User: A tyrosine on a helix, with leucine and phenylalanine nearby, marks a site on a YjgF-like protein from Agaricomycetes. What suits a nanobody there?

Target: MSEPTNSTIGTTRRHHTTNPYEHLFGYSRGVRKGPFIFISGTTSTSTTSTSTTSTSTTSTSSTPIILHPDSAYEQAKHIFHTIIDSVEYLGGKRTDIIRVRMFVRDGKDTGEVGRALKESLGEVLPAATMIVGAGFVNPDMKVEIEADAVVL

Starting nanobody: QVQLQESGGGLVQPGGSLRLSCAASGLTFDFYDMGWFRQAPGKEREFVAMIIPVGDIADYADSVKGRFTISRDNGKNTVYLQMDSLKPEDTAVYYCAAGLAFQGGLRRPRNYDSWGQGTQVTVSS

Expert: Every structure and outcome here is computed, with nothing measured in a lab. Numbering runs sequentially along each chain, not by an antibody scheme.

User: What does the first step, I52V/G105A, do?

Expert: Predicted binding is stronger, making this the current lead. The start has no reliable placement, but now Val52 in CDR2 rests against that tyrosine, the target's Tyr21, and Ala105 in CDR3 forms a backbone-to-backbone hydrogen bond with target Pro64. Alanine may steady the loop, though either replacement could be responsible.

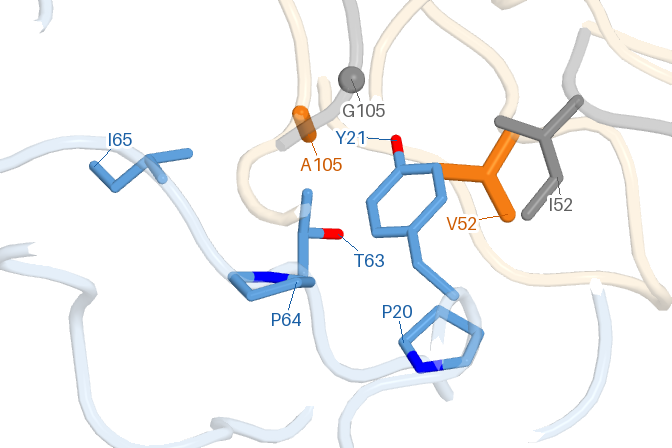
I52V/G105A near target Tyr21 and Pro64, with old side chains gray, new ones orange and target residues blue. Each close-up shows one of several predicted models, with close polar atoms joined by dashes; the text follows the consensus of the predictions, so the two can differ.

User: And A101V/G104N, in CDR3?

Expert: It ranks higher and becomes the current lead. Val101 keeps alanine's contact with target Tyr21 and also reaches Phe25. Where glycine offers a backbone hydrogen bond to target Asn138, Asn104 bonds with Thr43 and Asn138 and lies against Ile65 and Ile66. Both larger side chains plausibly fill unused space.

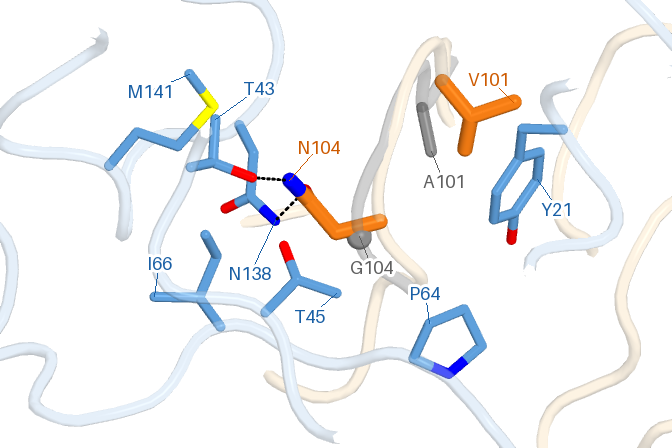
A101V/G104N with target Tyr21, Thr43, Ile66 and Asn138.

User: What about D59Q/N111K?

Expert: Predicted binding is far weaker, so the current lead stays. There, Asp59 in CDR2 touches target Thr63, and Asn111 in CDR3 hydrogen-bonds to target Asn138 and Asp140. The variant cannot be placed reliably, so its contacts are unknown.

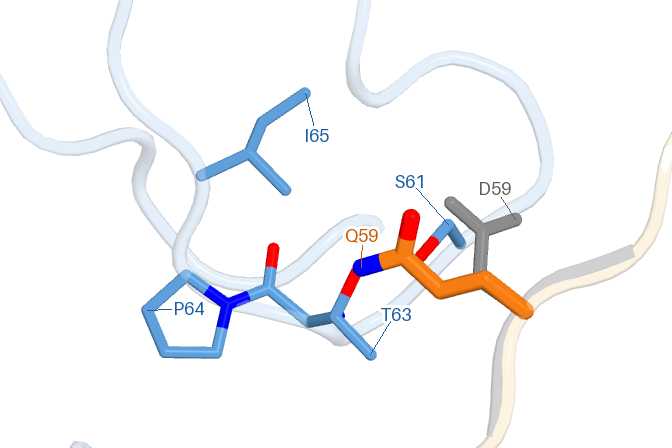
D59Q overlaid on the earlier pose, near target Thr63.

User: And D59S/N111K?

Expert: This also ranks far lower and is dropped. Lysine may fit asparagine's hydrogen bonds poorly despite the target's nearby negative charge, but both steps also remove the binder's Asp59, so the cause stays open.

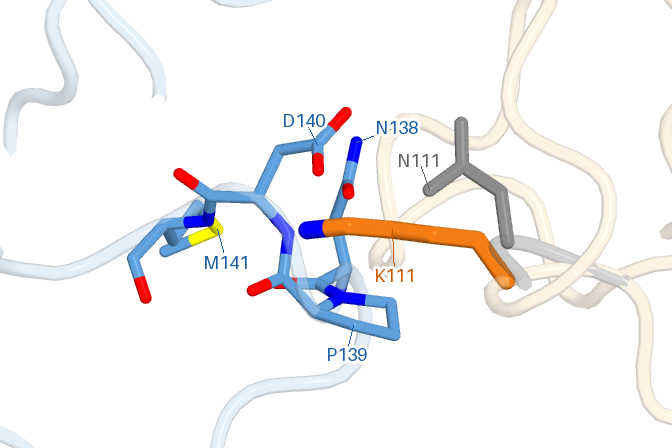
N111K overlaid on the earlier pose, near target Asn138 and Asp140.

User: How does F31M/I57Y fare?

Expert: It is predicted to be very harmful and is set aside. In the current lead, Phe31 in CDR1 lies against the target's helical Leu24 and Phe25, while Ile57 in CDR2 meets target Pro20 and Thr63. Losing one ring or crowding in another could explain why no dependable complex emerges.

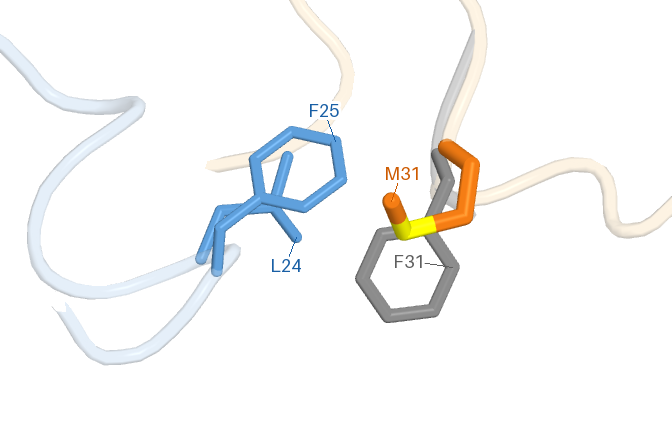
F31M overlaid on the earlier pose, beside target Leu24 and Phe25.

User: What happens with V52P/F102S?

Expert: The modelled interaction gets much weaker, and neither replacement is kept. Beforehand, Val52 touches target Tyr21, and Phe102 in CDR3 nestles against target Phe25 and Tyr27; afterward, the placement is uncertain. Serine gives up aromatic surface, and proline may distort CDR2.

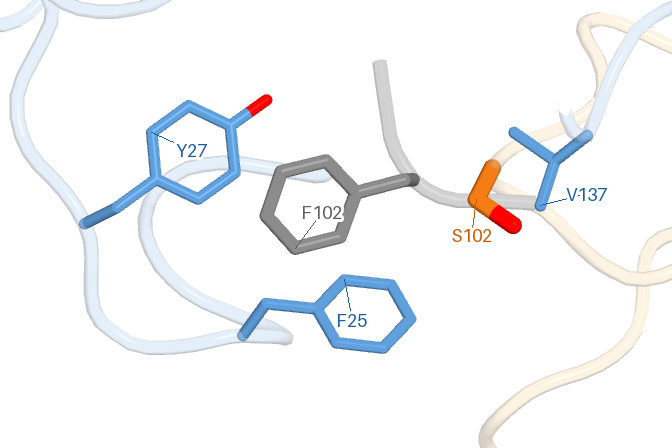
F102S overlaid on the earlier pose, beside target Phe25 and Tyr27.

User: And D30G/F31I, in CDR1?

Expert: It ranks far lower, leaving the current lead in place. Asp30 only grazes target Leu24, so losing the binder's Phe31 ring is a tempting explanation, as with methionine. However, glycine could also loosen the loop, and there is no trustworthy structure to inspect.

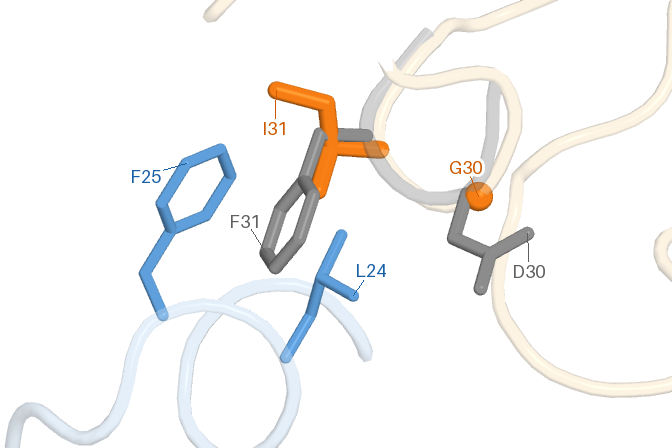
D30G/F31I overlaid on the earlier pose, beside target Leu24 and Phe25.

User: What does F102W/N111Q do?

Expert: The design is predicted to bind more tightly and becomes the current lead. Trp102 stays against target Phe25 and Tyr27, though without phenylalanine's backbone hydrogen bond to Tyr27. Gln111 retains the bonds to target Asn138 and Asp140 and adds close contact with Asn138 and Pro139. Similar chemistry with more reach seems to suit the site, but the two contributions cannot be separated.

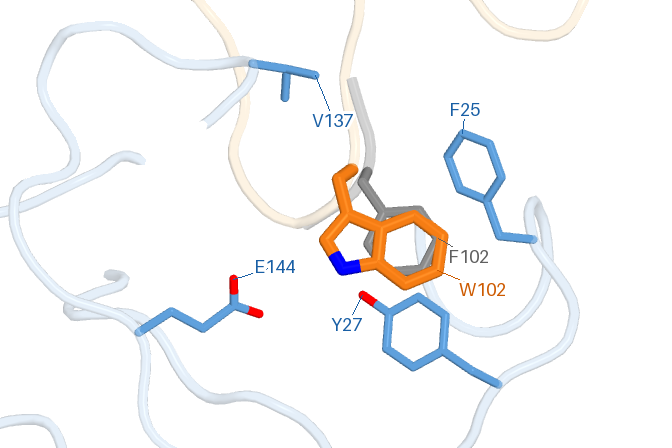
F102W with target Phe25, Tyr27 and Glu144.

User: How about V52I/Q103F?

Expert: Predicted binding is weaker, so it is not carried forward. Ile52 keeps valine's contacts with target Pro20 and Tyr21 and adds Thr63. In CDR3, Phe103 retains a backbone bond to target Asn19 and leans on Thr43, but loses glutamine's hydrogen bonds to Thr43, Glu144 and the Gly41 backbone. That polar loss is the likelier cause.

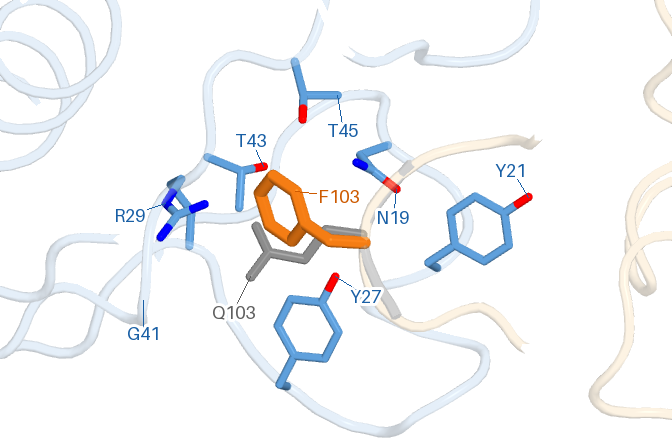
Q103F with target Asn19, Gly41 and Thr43.

User: And R110I/Q111N, in CDR3?

Expert: The pair is predicted to be harmful and is dropped. Arg110 forms a salt bridge with target Asp140 and bonds to the Pro139 backbone, whereas isoleucine merely brushes Pro139. Asn111 still bonds to target Asn138 and Asp140 but lacks glutamine's snug fit. Either loss may matter.

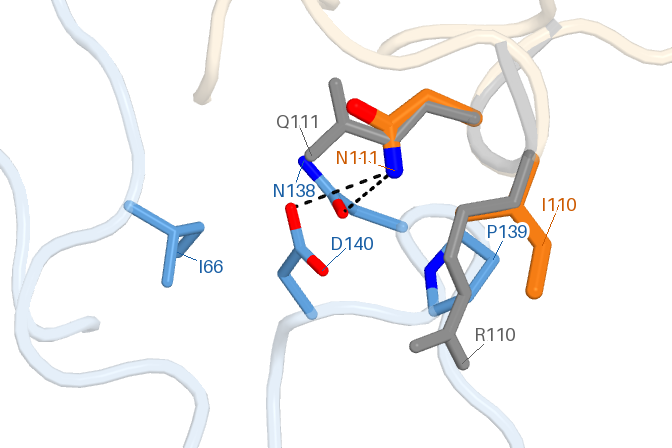
R110I/Q111N with target Asn138, Pro139 and Asp140.

User: What comes of W102M/A105M?

Expert: It is predicted to bind far more weakly, so the current lead stands. There, Trp102 meets target Phe25 and Tyr27, while Ala105 tucks against target Tyr21, Thr63 and Pro64. The variant has no convincing placement; methionine may be a poor substitute for the ring, or too long for alanine's niche.

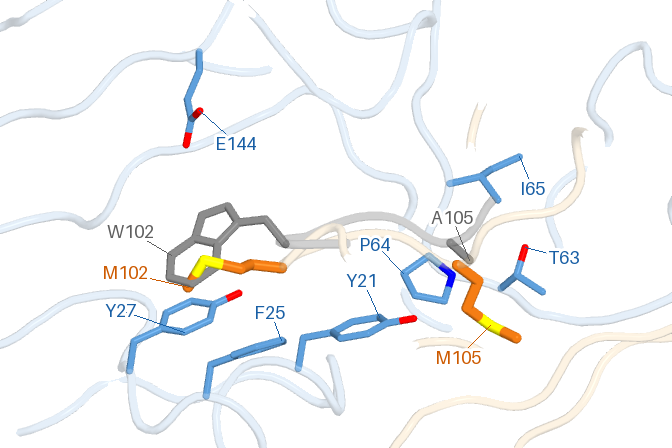
W102M/A105M with target Tyr21, Phe25, Tyr27 and Pro64.

User: And N104E/R107L, in CDR3?

Expert: The modelled interaction gets weaker, and the pair is discarded. Glu104 keeps the hydrogen bond to target Thr43 and touches Ile66 and Met141, but loses asparagine's bonds to Thr45 and Asn138. Leu107 contacts target Ile65 just as arginine does, which points tentatively to glutamate, whose charged side chain cannot donate hydrogen bonds.

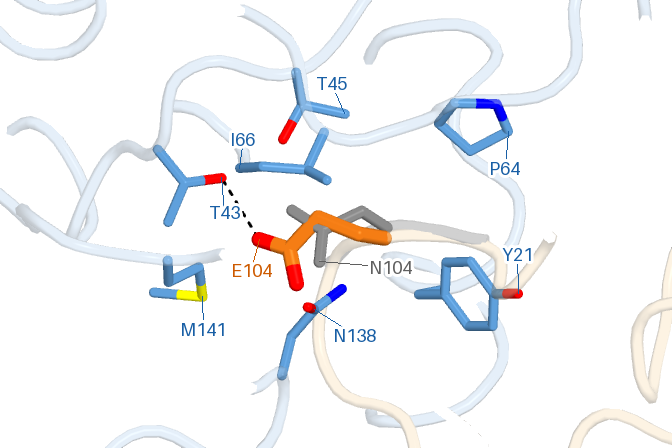
N104E with target Thr43, Thr45 and Asn138.

User: What about D33Y/R108W?

Expert: It ranks far lower and is not kept. In the current lead, Asp33 in CDR1 hydrogen-bonds to target Tyr21, and Arg108 in CDR3 forms a salt bridge with target Asp140. Bulky, uncharged rings probably disrupt one or both pairings, although the new arrangement is too uncertain to read.

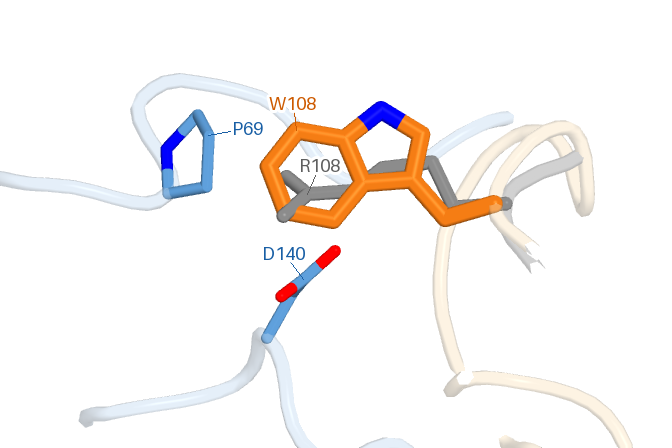
R108W overlaid on the earlier pose, near target Pro69 and Asp140.

User: And D33N/Q103F?

Expert: Predicted binding is much weaker, so the current lead remains. This alters both Asp33, the partner of target Tyr21, and Gln103, the partner of target Gly41, Thr43 and Glu144, and no reliable complex results. The earlier Q103F variant suffers less, hinting that Asp33's charge matters, but that variant also carries V52I.

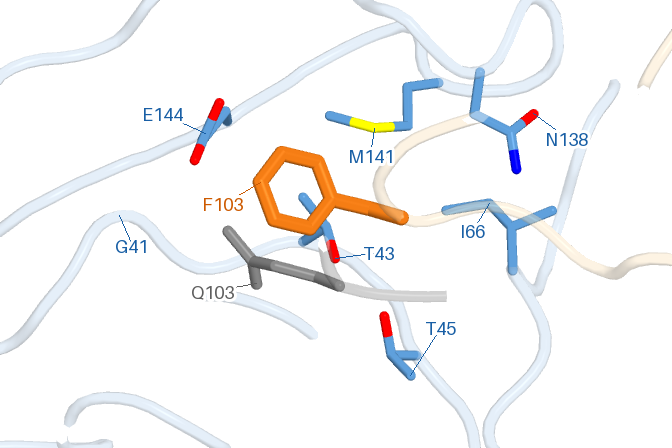
Q103F overlaid on the earlier pose, near target Gly41, Thr43 and Glu144.

User: What does R107V do?

Expert: It is predicted to be helpful and gives the new current lead. Valine touches target Ile65 as arginine does, so that contact alone does not explain the gain. A compact, branched side chain may help CDR3 settle: Trp102 gains a hydrogen bond to target Glu144, Gln103 meets target Tyr27, and Asn104 rests against target Thr45. Some hydrogen bonds disappear, including those from Gln103 to target Glu144 and Asn104 to target Thr43.

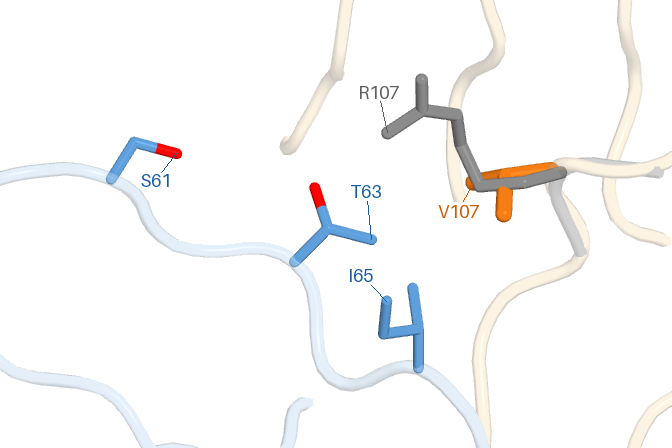
R107V with target Ser61, Thr63 and Ile65.

User: Which design is best overall, and what does this target want?

Expert: The best carries I52V/A101V/F102W/G104N/G105A/R107V/N111Q and ranks far higher than the start, with a confidently predicted interface.

Final nanobody: QVQLQESGGGLVQPGGSLRLSCAASGLTFDFYDMGWFRQAPGKEREFVAMIVPVGDIADYADSVKGRFTISRDNGKNTVYLQMDSLKPEDTAVYYCAAGLVWQNALVRPRQYDSWGQGTQVTVSS

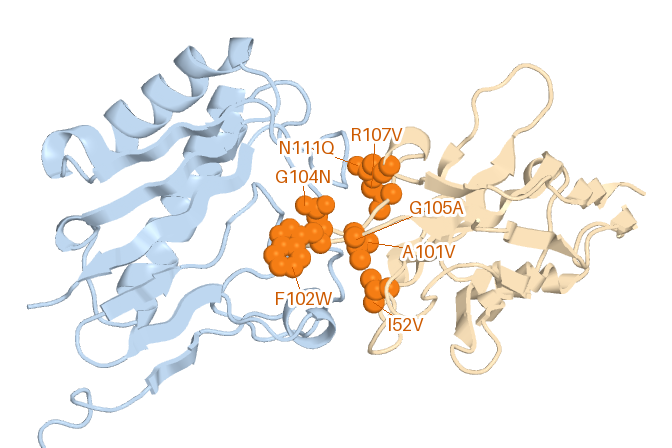
The whole final complex, with the target pale blue, the binder pale orange and side chains that differ from the start as orange spheres.

The predictions favor hydrophobic cover for the target's Tyr21, Leu24, Phe25 and Tyr27: aromatic rings at binder positions 31 and 102 and valines at 52 and 101, with Asp33 hydrogen-bonding to target Tyr21. Along the target's Pro64 and Ile65, they favor compact Ala105 and Val107. The polar surface suits amides at binder positions 103, 104 and 111, and arginines at 108 and 110 to pair with target Asp140.

They disfavor removing those rings, adding bulk at binder positions 33 or 105, exchanging the amides for charged or aromatic groups, and giving up the salt bridges. Most replacements come in pairs, so these preferences for individual positions remain inferences.